# Mutating a minibinder against a glutaredoxin domain protein

The target, a glutaredoxin domain-containing protein from Actinomycetota: MPGRFTGRRGQTEPMATGSEVIVYWRPGCGFCHKLFQRFDRAGIERTERNIWEDPEARAYLRTVTGGNETVPTVVVGGQVLVNPRPEEVVALVELGL

The starting 94-residue minibinder: SGEERRELRKLRRKVRRILKLASRAANYIYERRGSLSRESVRLIRRARRMSREVKRMLRRGDDPRRAMRRLQEVISLLRTVLLRGKTLRFVRNQ

Computed backbone of the complex, before any changes:
């Protein structure tokens, strides 16, 4: 294993934008608001999918949450994080994990 | 020289910033260790021990280049655990 670190744009050649970060959310969600505020401070680009306006997004969310539709749910780096703490997601994104 | 000292201070700040991120990622994974194989639990425990070691290196005033290399090993361990657990669902404990 190489021990080299080159930051969040490092060795894995991720997309140049936040196309690897998808956030499932709905209006009125306080945790979603806190997550977006933290992402904005960190400069994290993402695709935001409002499940009240996007039936396909809502169906996917039901599949990955076992039906309870918990928001926010973040998809990043092949991981599905259900209602994660904002600092945890920022850490994964900035480390390129 | 004065320029070299400035660059090492910048690197030391960078190591601190990245260590904070790595520690948060490691703690997130560790909190959910019940979903990991025994081997992955061993890896995450090692990553956490190494993170504490990097923190001690910084407190001692060790060369930040050495601290960064060690920190890169921590991140490599975290990546290994996450790749092995692709499609893992990480749910926040409430």

The site includes a target helix carrying E87, E88, A91, L92, E94 and L95, a strand from Q79 to V82, and the terminal L97. The binder meets it with helices 1 and 3, a loop and a short strand. All structures and binding outcomes here are computed predictions, with no measurements behind them.

Each design mutates the template, meaning the best design so far.

## L82K

Q: Might L82K be expected to bind the target more poorly?

A: Yes, far poorer binding is expected. In helix 3, binder L82 packs against target Q79 and L97, and its backbone hydrogen-bonds to Q79. The lysine design has no reliable pose, perhaps because a charge suits this snug contact badly.

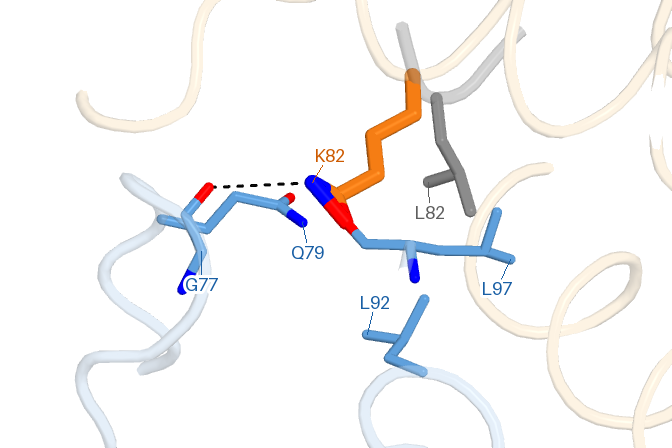
L82K beside target Q79, L92 and L97, with the old side chain gray, the new one orange and target residues blue. Dashes in these pictures mark polar contacts in a single prediction; a bond that most other predictions lack is treated as absent in the text.

## F90M

Q: Tell me whether F90M gains or loses predicted affinity.

A: Neither; it is about unchanged. Binder F90, in the strand, only grazes target V82, and methionine makes no lasting contact, so little seems at stake.

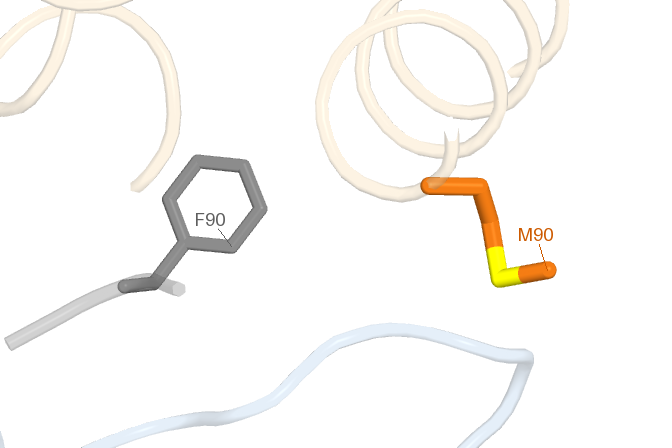
F90M, with no target residue near enough to draw.

## Y28F+L78M

Q: Would Y28F+L78M be predicted to bind less well than the template?

A: No, it should bind better, and it becomes the template. In helix 1, binder Y28 lies against target L81 and E88, whereas phenylalanine meets E88 and L92. In helix 3, methionine keeps leucine's contact with target L97. Binder L88 also gains backbone pairing with target V80, and binder F90 reaches target L81. Losing the hydroxyl may suit these leucine-rich surroundings, but neither mutation is tested alone.

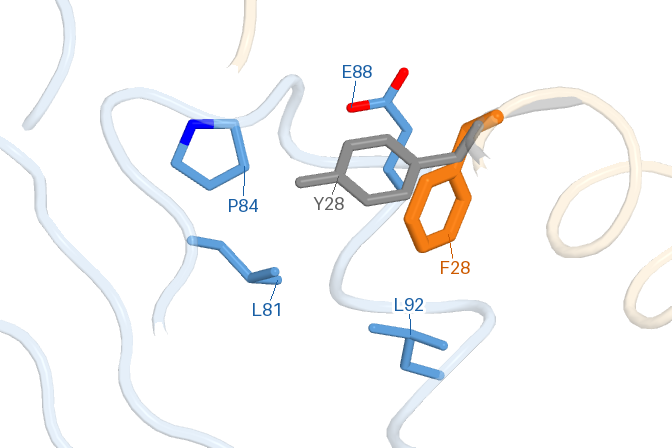
Y28F among target L81, E88 and L92.

## F28N

Q: Might F28N be expected to bind more poorly?

A: Yes, far poorer binding is expected. Asparagine still touches target E88 and hydrogen-bonds to target R85, but gives up target L92. Binder F90 also loses backbone pairing with target V82. A small amide apparently cannot replace the ring's nonpolar surface.

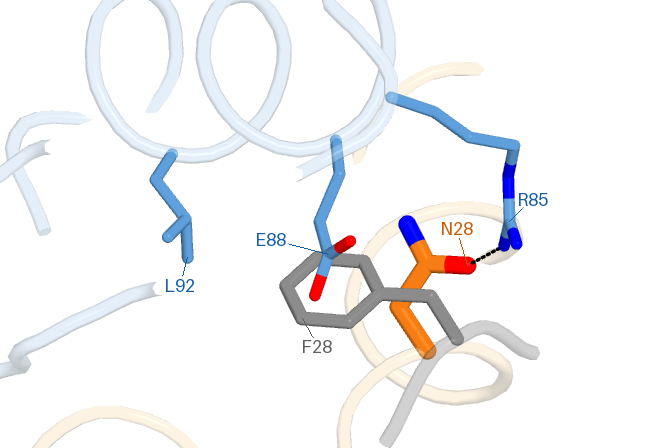
F28N near target R85, E88 and L92.

## K86L+L88E

Q: Does K86L+L88E gain or lose predicted affinity?

A: It loses a great deal, and no dependable pose emerges. Both binder loop residues pair through their backbones with target V80, while L88 also pairs with target V82 and rests on target L81. A carboxylate beside that leucine may be costly, though either mutation could be responsible.

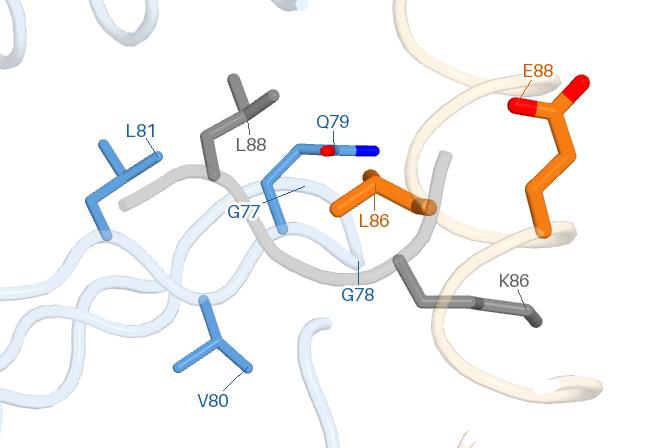
K86L+L88E along target Q79, V80 and L81.

## A22E+R32K

Q: Would A22E+R32K bind less well than the template?

A: Yes, it is predicted to bind less well. In helix 1, binder residue 22 only brushes target L95 before and after. Binder R32 forms a salt bridge with target E88, despite lying near target R85, while the shorter lysine holds no steady contact. The lost bridge is a plausible cause, although A22E may contribute.

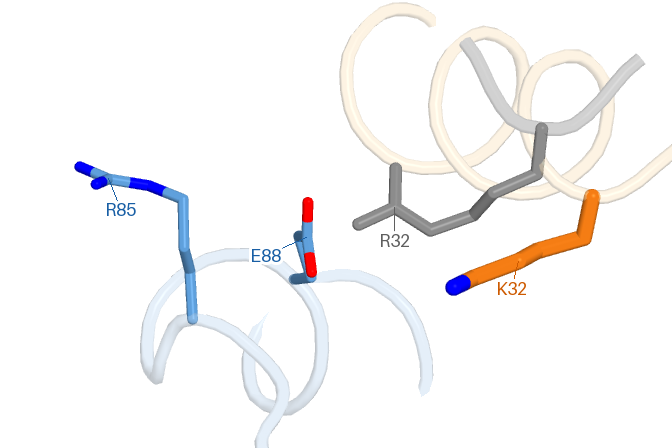
R32K near target R85 and E88.

## E31D

Q: Might E31D be expected to bind more poorly?

A: No; binding should be similar. Binder E31, in helix 1, sits near the like charge of target E88. Aspartate withdraws from the target, and binder F90 picks up target Q79, with no evident net benefit.

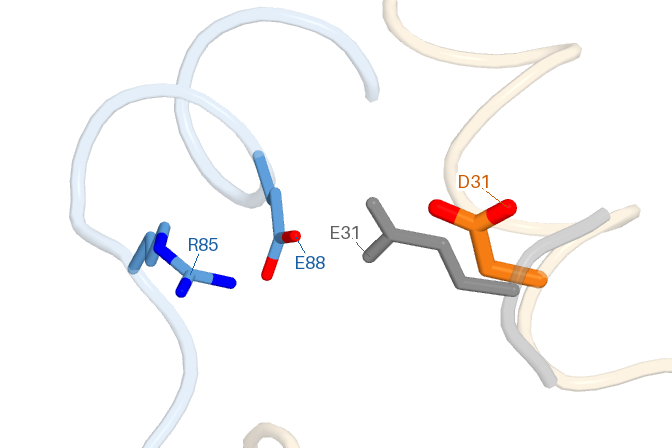
E31D near target R85 and E88.

## T87G

Q: Tell me whether T87G gains or loses predicted affinity.

A: It gains affinity and joins the template. Binder T87, in the loop, rests on target V80, whereas glycine has no stable contact. Binder R24 also leaves target A91. These losses do not explain the gain; glycine's flexibility may help the loop settle.

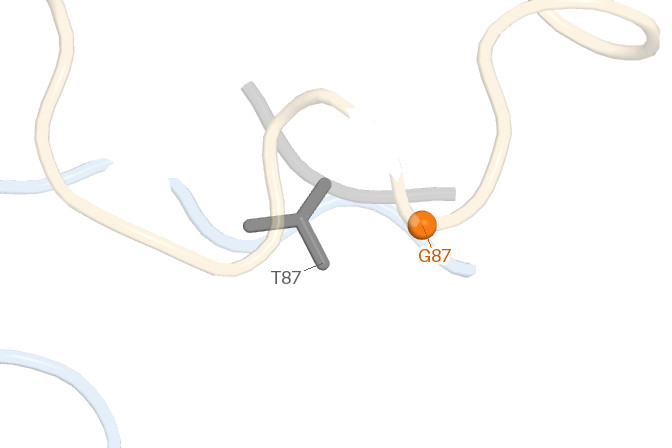
T87G, with no target residue within drawing range.

## K86M+R89L

Q: Would K86M+R89L bind less well than the template?

A: No, about as well, by prediction. Binder loop residue 86 skims target G78 and Q79 as lysine, and only Q79 as methionine. Binder residue 89 skims target V80 either way. Neither positive charge seems essential.

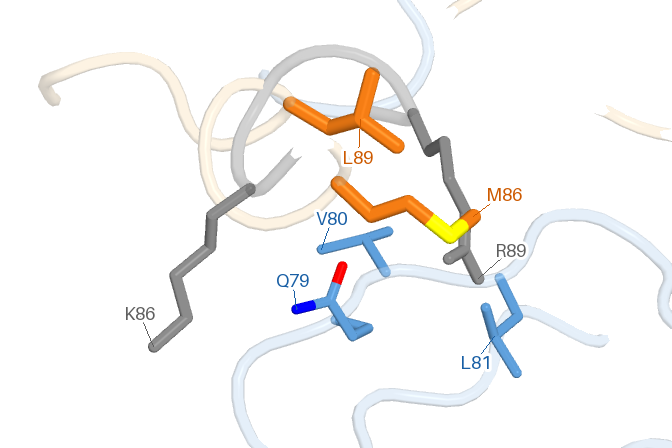
K86M+R89L beside target Q79, V80 and L81.

## R79M

Q: Might R79M be expected to bind more poorly?

A: Yes, far poorer binding is expected. In helix 3, binder R79 hydrogen-bonds to the backbone of target G96 and lies against target L97. Methionine yields no trustworthy pose, suggesting that a nonpolar side chain fits poorly at the target's chain end.

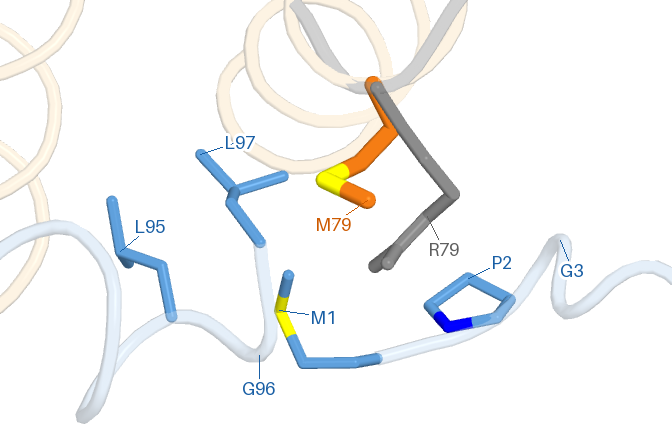
R79M near target L95, G96 and L97.

## L82Q+R89F

Q: Does L82Q+R89F gain or lose predicted affinity?

A: It loses affinity. Glutamine trades leucine's contacts with target Q79 for packing on target G77, while still touching target L97 and hydrogen-bonding to its backbone. Binder F89 adds packing on target V64 and V80, and binder V91 on target V82, but binder E31 loses a salt bridge to target R85. As with L82K, polarity at 82 may hurt, though the mutations are not separated.

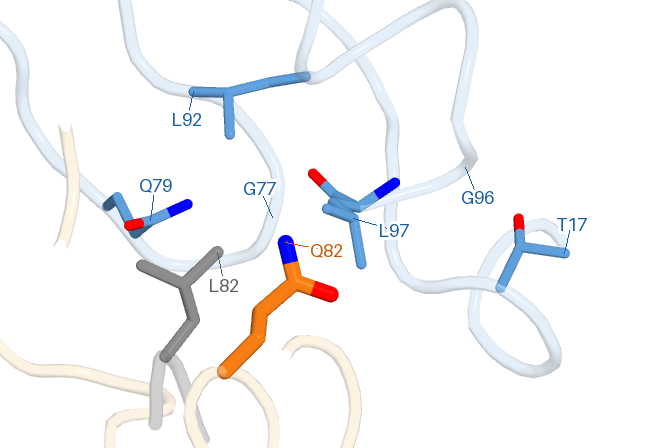
L82Q near target G77, Q79 and L97.

## F28R

Q: Would F28R bind less well than the template?

A: Yes, far less well in the prediction, with no convincing pose. Binder F28 nestles against target L81, E88 and L92. Arginine could in principle pair with that glutamate, but the leucines probably call for an uncharged partner.

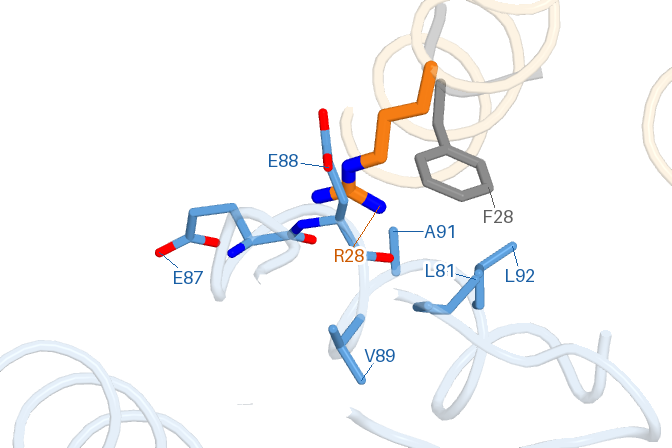
F28R among target L81, E88 and L92.

## I18A

Q: Might I18A be expected to bind more poorly?

A: No; binding should be similar. This helix 1 position only grazes target L95 with either side chain, so its bulk appears dispensable.

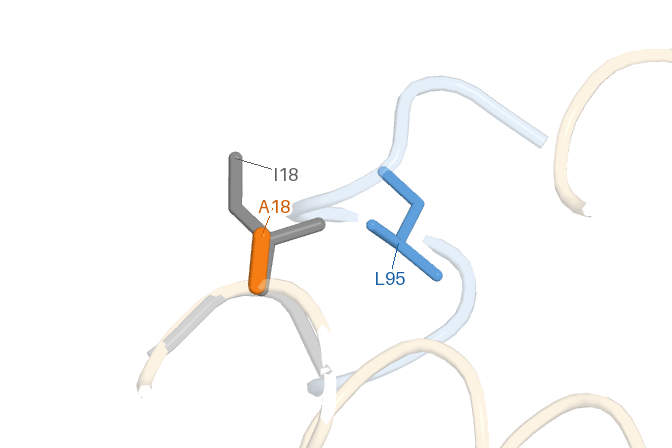
I18A near target L95.

## F90Y

Q: Tell me whether F90Y gains or loses predicted affinity.

A: Neither; it stays about level. Binder F90 brushes target V80, and tyrosine brushes target V82 and N83. Together with F90M, this suggests a tolerant position.

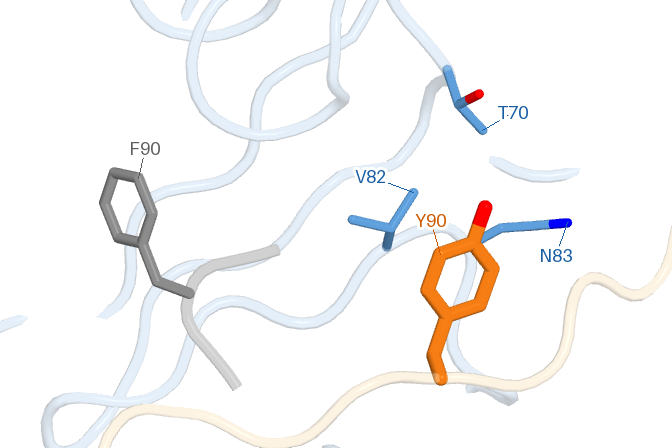
F90Y near target T70, V82 and N83.

## Q72S

Q: Would Q72S bind less well than the template?

A: No, it should bind about as well. Neither polar side chain at this helix 3 position engages the target consistently.

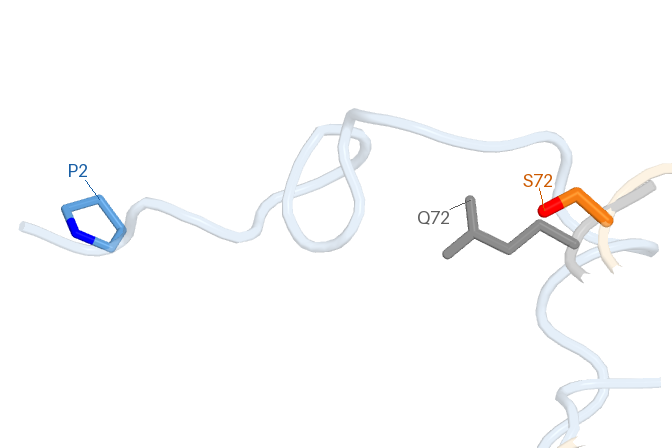
Q72S near target P2.

## R79E

Q: Might R79E be expected to bind more poorly?

A: No; binding should be similar. Glutamate keeps the packing on target L97 and swaps the hydrogen bond to target G96 for a salt bridge with target R4. Binder V91 also gains contact with target V82. Given R79M, this position seems to need a polar partner for the target, with either charge acceptable.

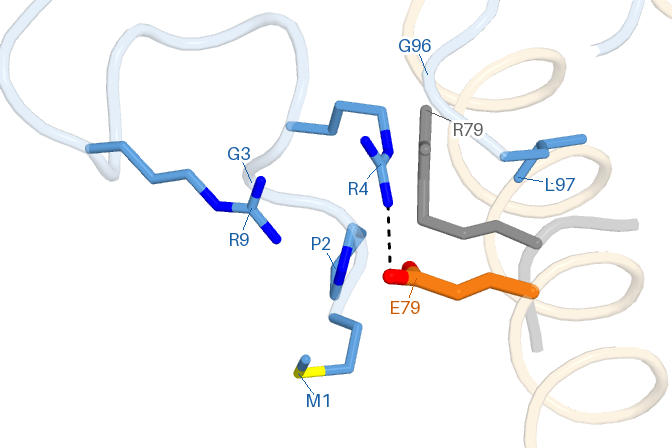
R79E near target R4, G96 and L97.

## F28N with T87G in the template

Q: Does F28N gain or lose predicted affinity on this template?

A: It loses heavily. The pose shifts, and asparagine merely grazes target Q79 where the ring met target L81, E88 and L92. Binder L21 also leaves target A91, suggesting that the ring anchors helix 1.

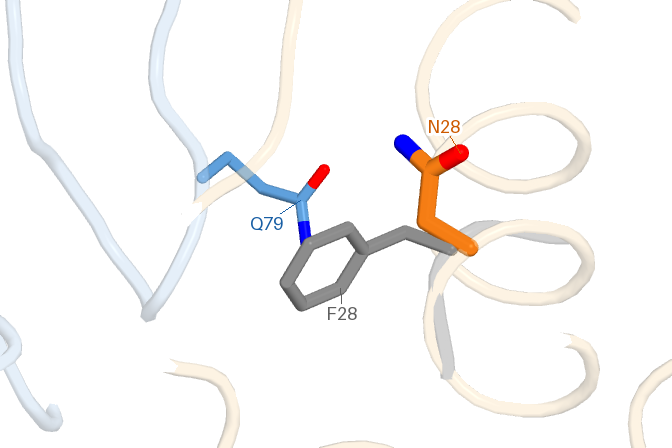
F28N near target Q79.

## R24I

Q: Would R24I bind less well than the template?

A: No, it is predicted to bind better and is carried forward. In helix 1, binder R24 forms a salt bridge with target E87 but sits near the like charge of target R38. Isoleucine packs against target E87, E88 and A91, and binder V91 gains target V82. Closer packing and less repulsion probably outweigh the lost bridge.

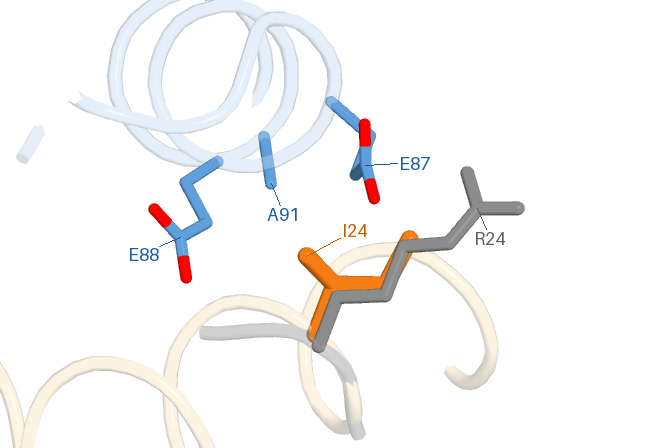
R24I against target E87, E88 and A91.

## L21F+V91A

Q: Might L21F+V91A be expected to bind more poorly?

A: No; binding should be similar, so the template stays. In helix 1, phenylalanine covers target A91, E94 and L95 just as leucine does. In the strand, alanine nearly loses valine's contact with target V82, while binder R79 regains its hydrogen bond to target G96. The mutations may each be neutral or may offset each other.

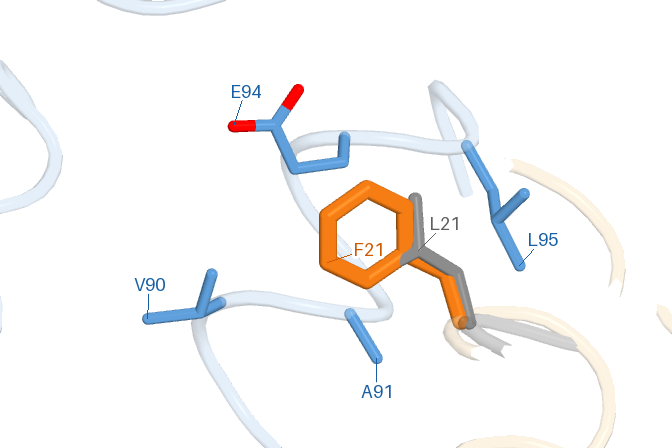
L21F against target A91, E94 and L95.

## The final design

The best design carries R24I+Y28F+L78M+T87G. It is predicted to bind far better than the start, with a confidently modelled interface.

Its sequence: SGEERRELRKLRRKVRRILKLASIAANFIYERRGSLSRESVRLIRRARRMSREVKRMLRRGDDPRRAMRRLQEVISLMRTVLLRGKGLRFVRNQ

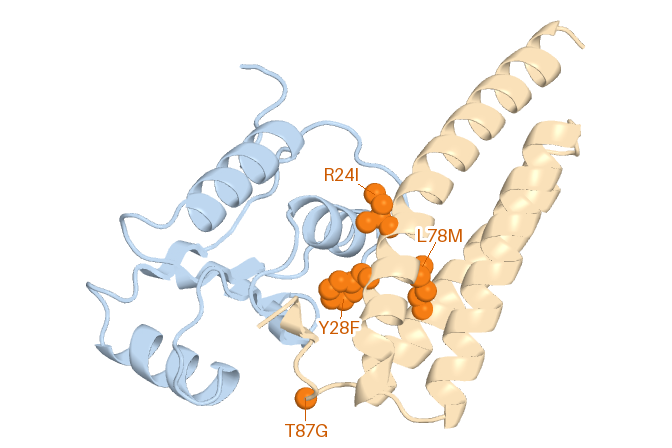
The final complex, with the target pale blue, the binder pale orange and side chains that differ from the start as orange spheres.

## What this target wants

The predictions favor a nonpolar face on binder helix 1: leucine or perhaps phenylalanine at 21, isoleucine at 24, and above all an aromatic ring at 28, against target L81, E88 and L92. They also lean toward keeping binder R32 opposite target E88.

Around target L95 and L97, the favored design places binder I75, M78 and L82, with arginine or glutamate at 79. Beside the target strand, it uses binder G87 and backbone pairing from binder residue 90 to target V80 and V82. Binder positions 18, 31, 72 and 90 tolerate the substitutions tried.

The predictions argue against asparagine or arginine at binder position 28, methionine at 79 and lysine at 82. They also disfavor K86L+L88E, A22E+R32K and L82Q+R89F, where the responsible mutation remains uncertain.